The starting design is an 81-residue helical minibinder directed at a putative pterin-4-alpha-carbinolamine dehydratase from Pseudomonadota. It has no well-defined placement on the target, so no contacts can be assigned to it. All structures and binding changes described here are computational predictions, not experimental observations.

Target sequence: MVDTSAEDTIAPPLTLRHCRPRAREAALSAEMIAVLLEELPEWRVEGGVLTRLFAFGDYRETIAFVNASAWISQREDHHPELHVGYNRCQVQYVTHEVGGLSENDFICAAMLDALLARG

Starting binder sequence: GEYEEAFEEFAEENEEEFEELVKLAKKRGLGFSPEESLESAKAEVKEEAKALAKIVGGSVSAEEFKEMLKFNLESLIDFLR

Folding the sequences together gives this model.
């Protein structure tokens, strides 16, 4: 029998949620960040910023990812920092208006993961 | 396949935008060939679409794929204006 936590709710998967303005809200607690990171195994929190490095075969593929990610960012009105190289793109999320991480950061990270082909 | 058909639909649906792109690029001196044309612009965007198709590889619908292509084309046009 699989044991589920008392906090197990019917909240939708991150990719089915949407970003919203977070002004005057508190940043996520360390406990909540740890829970959300379990859903994002390729991401880590480094210096208070949610980070993943995406790797590709060449520059055209890298830029294709950057452009696809921009479509998501504009749709959700929540934007990361991107550090783009020839065959890689580091994506960094933070929510400046809360002074830390918000649910928006995790929602968008999950959406970027969902863009990629699954092999 | 599905993404290739989606690109062809996108290109047909956005012919005026491709014409605008060619016009704007020429105005900025960004075409090195005096024979740059509508077909040349479509071919360049098709190569970008192929890379996108490889990256997303079935993870997005044909409609979402077209929306991504449209977003990119419109963004480039807006930048050049």
């Amino acid at each position: 029998m699989v044991d589920t936590s008392a906090e197990d709710t019917i909240a939708p998967p991150l990719t089915l949620r949407h970003c919203r303005p977070r002004a005057r809200e508190a940043a996520l607690s360390a406990e909540m960040i740890a829970v959300l990171l379990e859903e994002l195994p390729e991401w880590r929190v480094e210096g208070g910023v949610l980070t993943r490095l995406f790797a590709f075969g060449d520059y055209r593929e890298t830029i294709a990812f950057v452009n696809a990610s921009a479509w998501i960012s504009q749709r959700e009105d929540h934007h990361p920092e991107l550090h783009v190289g020839y065959n890689r793109c580091q994506v960094q999320y933070v929510t400046h208006e809360v002074g830390g991480l918000s649910e928006n950061d995790f929602i968008c990270a999950a959406m970027l993961d969902a863009l990629l082909a699954r092999g | 396949g599905e993404y290739e058909e989606a690109f062809e639909e996108f290109a047909e649906e956005n012919e005026e935008e491709f014409e605008e792109l060619v016009k704007l690029a020429k105005k900025r001196g960004l075409g090195f060939s005096p024979e740059e044309s509508l077909e040349s612009a479509k071919a360049e965007v098709k190569e970008e679409a192929k890379a996108l198709a490889k990256i997303v590889g079935g993870s997005v619908s044909a409609e979402e794929f077209k929306e991504m292509l449209k977003f990119n084309l419109e963004s480039l046009i807006d930048f050049l204006r």

Each mutant is made from the running best, initially the starting design, and compared with it. All mutations are in the binder.

## Mutant 1: Glu48Gln/Ile55Val

With Glu48Gln/Ile55Val, the binder is predicted to perform like the running best. Both mutations lie in helix 2: one removes a negative charge while keeping side-chain length, and the other shortens a branched hydrophobic residue. Neither design docks reliably enough to compare contacts, and the starting design is retained.

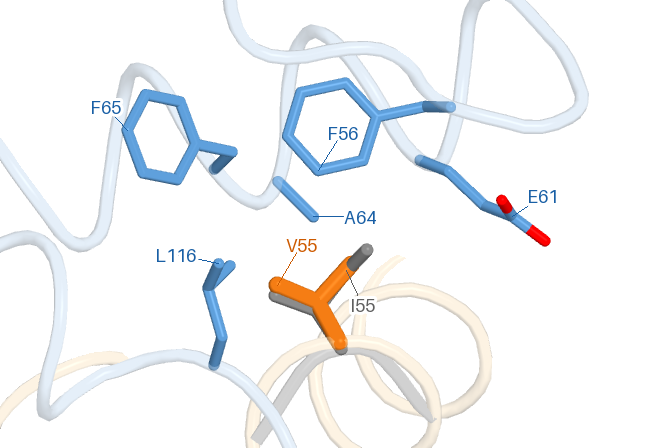
Ile55Val beside target Phe56, Glu61, Ala64, Phe65 and Leu116, with the old side chain in gray, the new one in orange and target residues in blue. The close-ups each come from a single predicted structure, whose polar contacts are dashed; a bond that most other predictions lack is treated as absent in the text.

## Mutant 2: Glu48Gly/Val56Ser

The Glu48Gly/Val56Ser mutant looks like a step backward in the predictions. Its placement remains uncertain. Glycine tends to destabilize helices and serine removes hydrophobic bulk, so either change to helix 2 could be responsible.

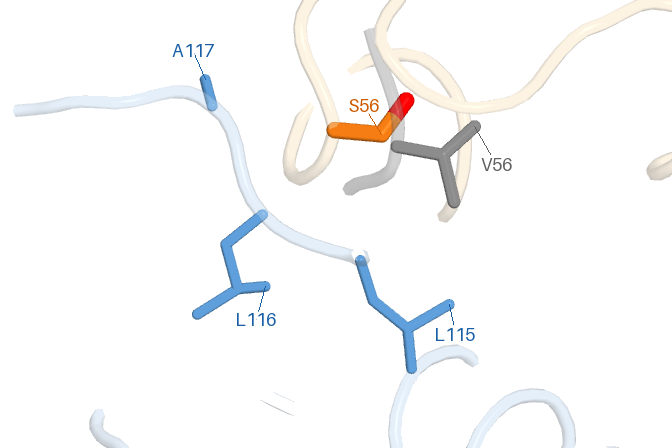
Val56Ser with target Leu115, Leu116 and Ala117.

## Mutant 3: Val56Asn

When Val56Asn is put into the binder, predicted affinity for the target falls. There is no dependable pose before or after. Because this mutation stands alone, it suggests that a polar amide suits position 56 less well than a nonpolar side chain.

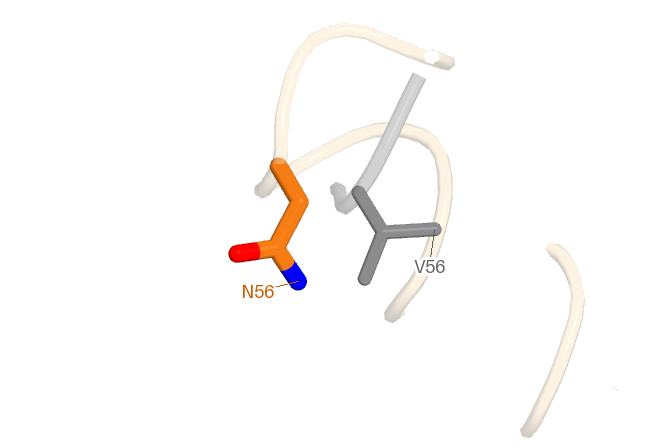
Val56Asn, with the old binder laid onto the new pose and no target residue close enough to draw.

## Mutant 4: Val56Leu

Of the running best and the Val56Leu variant, neither is predicted to be the better binder. The pose is still unresolved, and valine stays. Tolerance of leucine, alongside the losses in the asparagine and serine mutants, is consistent with a hydrophobic preference at position 56.

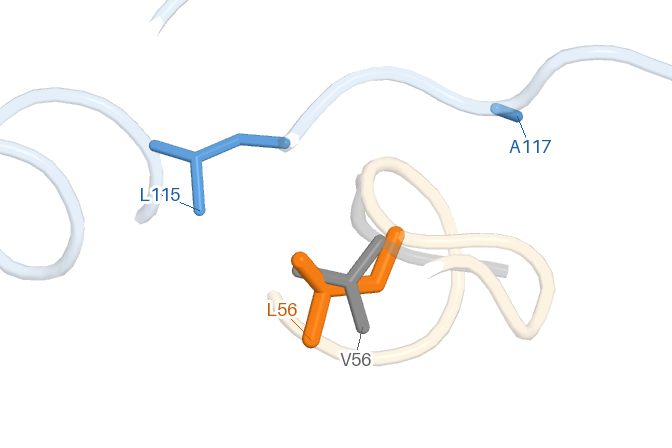
Val56Leu with target Leu115 and Ala117.

## Mutant 5: Leu52Asn

With Leu52Asn, the binder is predicted to underperform the running best. No trustworthy contacts are available to explain this. Asparagine is more polar than leucine and a poorer helix former, so it may weaken helix 2 or its packing.

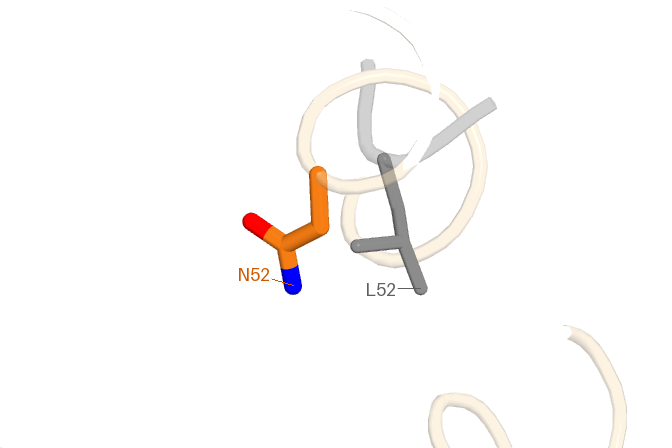
Leu52Asn, with the old binder superposed on the new pose and no target residue within drawing range.

## Mutant 6: Glu64Tyr/Phe71Ile

As modelled, the Glu64Tyr/Phe71Ile mutant looks like a setback. Helix 3 gains an aromatic ring in place of an acid at position 64 and loses one at position 71. The binder again has no settled orientation, and the two effects cannot be separated.

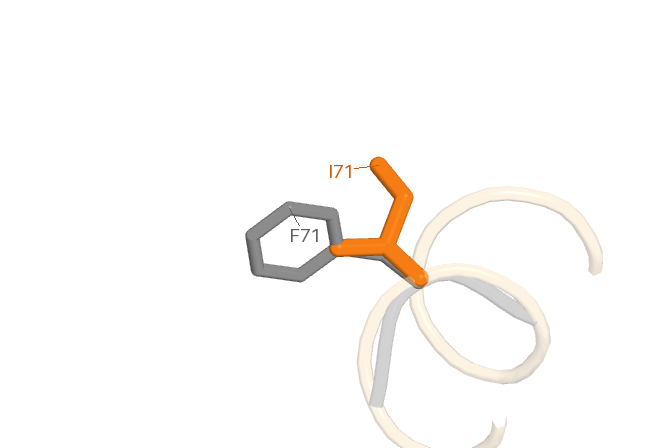
Phe71Ile, with the old binder overlaid on the new pose and no target residue near enough to show.

## Mutant 7: Gly1Asn

When Gly1Asn is introduced, computed affinity for the target holds. A small polar side chain in the N-terminal loop appears to matter little and leaves the placement undefined. The mutation is not carried forward.

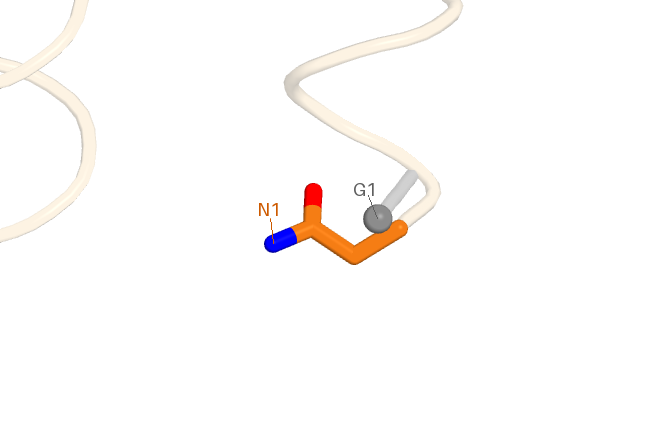
Gly1Asn, with no target residue close enough to draw.

## Mutant 8: Phe71Met/Asn72Thr

Between the running best and the Phe71Met/Asn72Thr variant, the prediction favors neither. In helix 3, flexible methionine keeps position 71 hydrophobic and threonine keeps position 72 small and polar. No reliable interface emerges, and the starting design remains the running best.

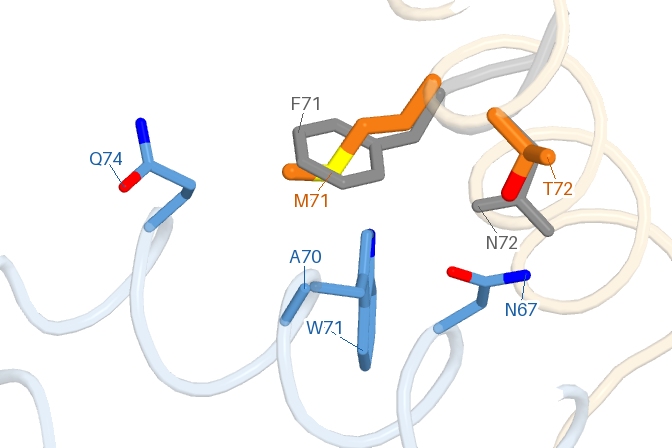
Phe71Met/Asn72Thr with target Asn67, Ala70, Trp71 and Gln74.

## Mutant 9: Glu48Asp

With Glu48Asp, the binder is predicted to outperform the running best. It now adopts a well-defined pose, in which Asp48 on helix 2 forms a salt bridge with target Arg60.

Aspartate has the same charge as glutamate but is one methylene shorter. The benefit therefore probably comes from geometry, with a less flexible side chain holding the carboxylate where the arginine can meet it. The earlier mutants carrying glutamine or glycine here, each with a second mutation, show no gain. Glu48Asp is carried forward.

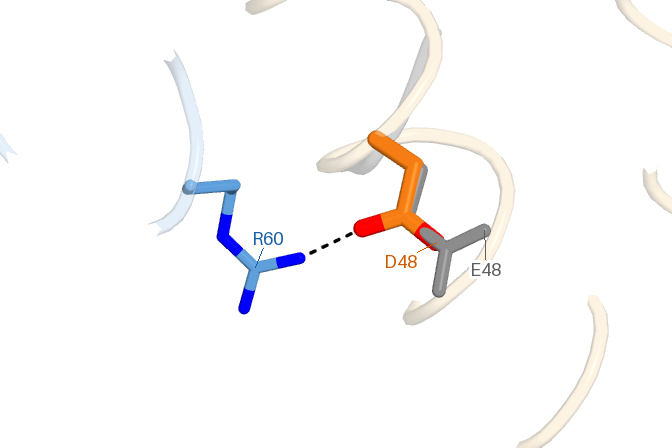
Glu48Asp with target Arg60.

## Mutant 10: Val60Lys

The Val60Lys mutant looks like a step backward in predicted binding. Binder Val60 sits in the loop before helix 3 and only grazes target Leu115; with lysine, the pose becomes uncertain. So slight a contact hardly explains the loss, although a long, charged side chain may be poorly accommodated near the leucine or within the loop. Valine stays.

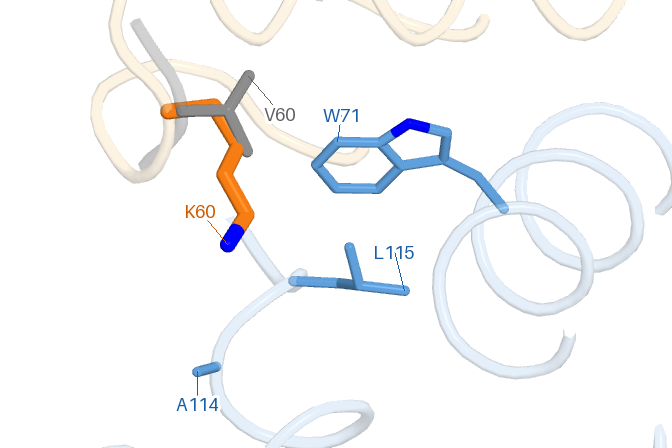
Val60Lys with target Trp71, Ala114 and Leu115.

## Mutant 11: Glu44Lys/Lys54Ala

When Glu44Lys/Lys54Ala is put into the binder, expected affinity drops. In the running best, binder Glu44 forms a salt bridge with target Arg60, while binder Lys54 lies against target Glu61 and pairs with its charge. The mutant has no dependable pose.

Lys44 would bring a positive charge toward the arginine, and Ala54 cannot form a salt bridge. Either change could spoil the charge matching along helix 2, and neither is kept.

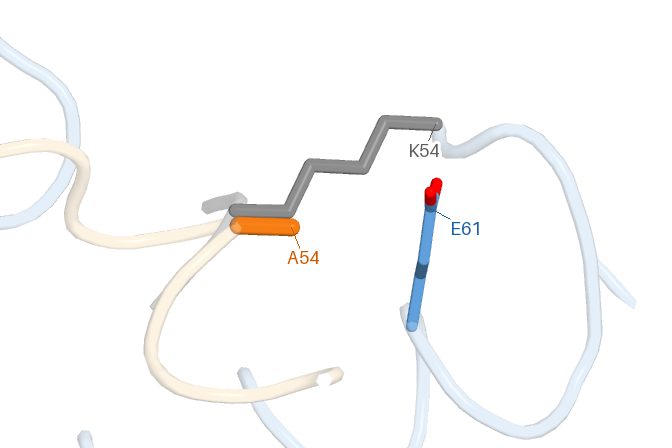
Lys54Ala with target Glu61.

## Mutant 12: Met68Ile

Of the running best and the Met68Ile variant, the better predicted binder is the variant. Binder Met68, in helix 3, rests against target Trp71. Isoleucine keeps that contact and adds one with target Ala68. Elsewhere, binder Val56 gains a backbone-to-backbone hydrogen bond with target Ala117.

The branched, less flexible side chain plausibly fits this nonpolar surface more closely and lets the binder seat better. Met68Ile joins Glu48Asp in the running best.

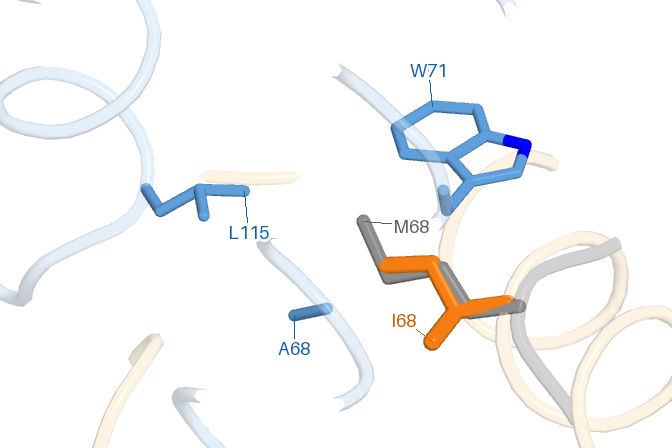
Met68Ile with target Ala68, Trp71 and Leu115.

## Mutant 13: Glu47Asp/Ala51Tyr

With Glu47Asp/Ala51Tyr, the binder is computed to fall short of the running best. In helix 2, position 47 goes from simple packing against target Arg60 to a salt bridge with it. Tyr51 contacts target Arg60 and Glu61, as alanine does.

However, binder Glu44 loses its salt bridge with target Arg60, and the hydrogen bond between binder Val56 and target Ala117 disappears. These losses may outweigh the new charge pair, but they cannot be assigned to either mutation. The running best is unchanged.

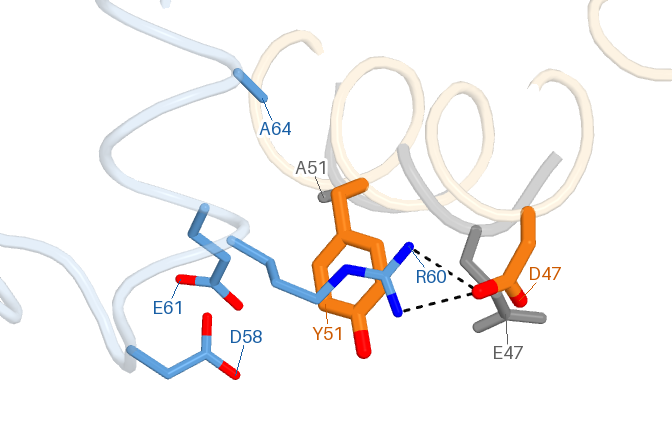
Glu47Asp/Ala51Tyr with target Asp58, Arg60, Glu61 and Ala64.

## Mutant 14: Ala51Tyr/Leu76Glu

The Ala51Tyr/Leu76Glu mutant looks like a large improvement in predicted binding. Tyr51 again lies against target Arg60 and Glu61, where its ring could cover more of their long side chains than alanine can. Position 76, in helix 3, has no persistent target contact as either leucine or glutamate. Target Arg60 loses both its salt bridge with binder Glu44 and its packing with binder Glu47.

These contacts do not account for the size of the gain. Tyr51 also occurs in the preceding, poorer mutant, so the accompanying mutation matters and tyrosine alone cannot be credited. Both mutations are carried forward.

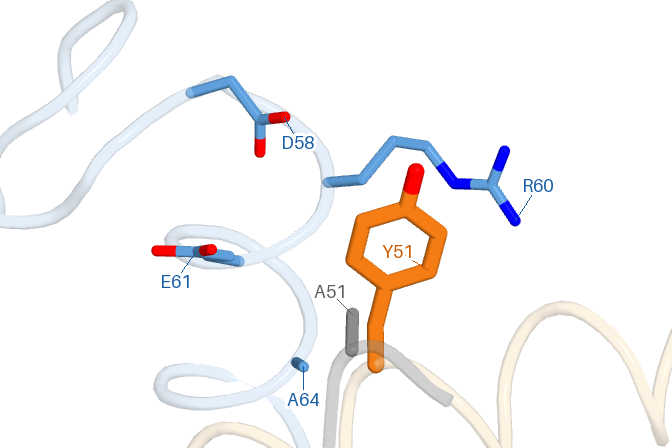
Ala51Tyr with target Asp58, Arg60, Glu61 and Ala64.

## Mutant 15: Ile55Leu/Phe71His

When Ile55Leu/Phe71His is introduced, predicted affinity falls sharply. In the running best, binder Ile55 nestles among target Phe56, Glu61, Ala64, Phe65 and Leu116, and its backbone hydrogen-bonds to that of target Ala117. Binder Phe71 lies across target Ala70, Trp71 and Gln74. The mutant can no longer be placed reliably.

Leucine branches differently from isoleucine, and histidine is smaller and more polar than phenylalanine, so either or both hydrophobic contacts may be disrupted. Neither mutation is kept.

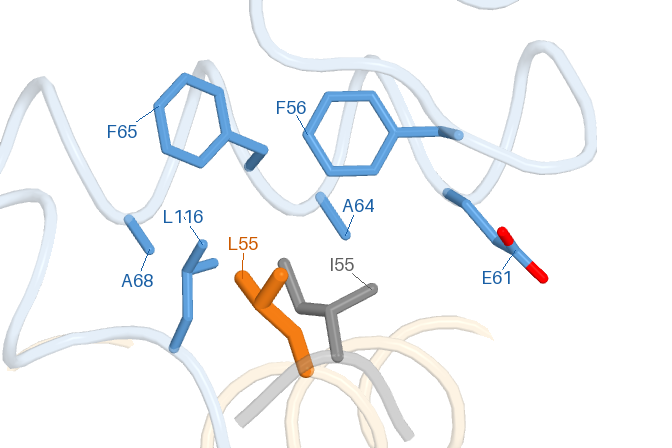
Ile55Leu with target Phe56, Glu61, Ala64, Phe65, Ala68 and Leu116.

## Mutant 16: Glu47Asp/Glu74Leu

Between the running best and the Glu47Asp/Glu74Leu variant, the prediction favors the variant. Binder Glu47 only brushes target Arg60, whereas Asp47 forms a salt bridge with it. Position 74, in helix 3, makes no consistent target contact before or after.

The salt bridge is a plausible contributor, but it also forms in mutant 13, which fares poorly. The two designs differ only at positions 74 and 76, suggesting that these residues act indirectly, perhaps through the binder's own fold. Both mutations are kept.

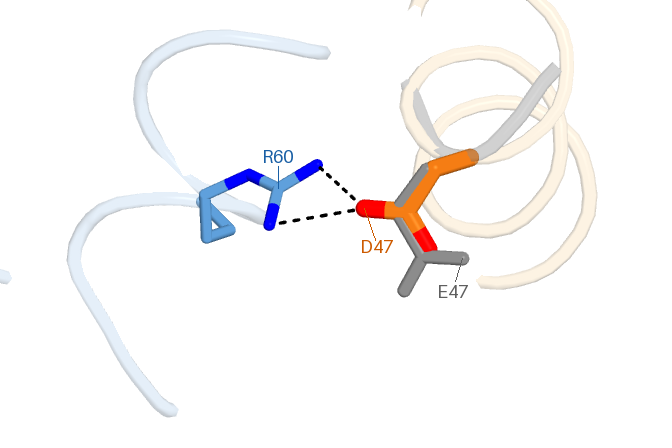
Glu47Asp with target Arg60.

## Overall best design

Mutant 16 is the overall best and carries Glu47Asp/Glu48Asp/Ala51Tyr/Met68Ile/Glu74Leu/Leu76Glu. It is predicted to bind far better than the starting design, and its interface is modelled with confidence.

Final binder sequence: GEYEEAFEEFAEENEEEFEELVKLAKKRGLGFSPEESLESAKAEVKDDAKYLAKIVGGSVSAEEFKEILKFNLLSEIDFLR

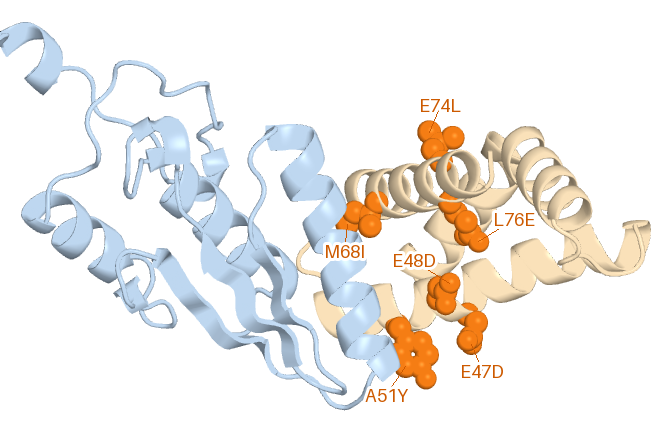
The whole final complex, with the target in pale blue, the binder in pale orange and side chains that differ from the start as orange spheres.

## What the target favors in a binder

On binder helix 2, the predictions favor charges that complement target Arg60 and Glu61. Short acidic side chains at positions 47 and 48 pair with the arginine, Lys54 pairs with the glutamate, and Tyr51 lies against both. Asp48 is supported by a single mutation, whereas Asp47 and Tyr51 are favored only in certain combinations.

They also favor well-fitted hydrophobic side chains beside this charged patch. Binder Ile55 occupies the site lined by target Phe56, Ala64, Phe65 and Leu116. On helix 3, branched Ile68 and aromatic Phe71 gather around target Trp71, together with binder Glu64 and Glu67. Of these, only isoleucine at position 68 has its benefit isolated.

The predictions disfavor asparagine at binder positions 52 and 56 in the starting design, and lysine at position 60 once a pose is established. They also disfavor reversing the charge at 44 while removing it at 54 and, most strongly, combining leucine at 55 with histidine at 71. A new salt bridge does not ensure better predicted binding, so each is best judged together with the contacts lost elsewhere and the residues outside the interface.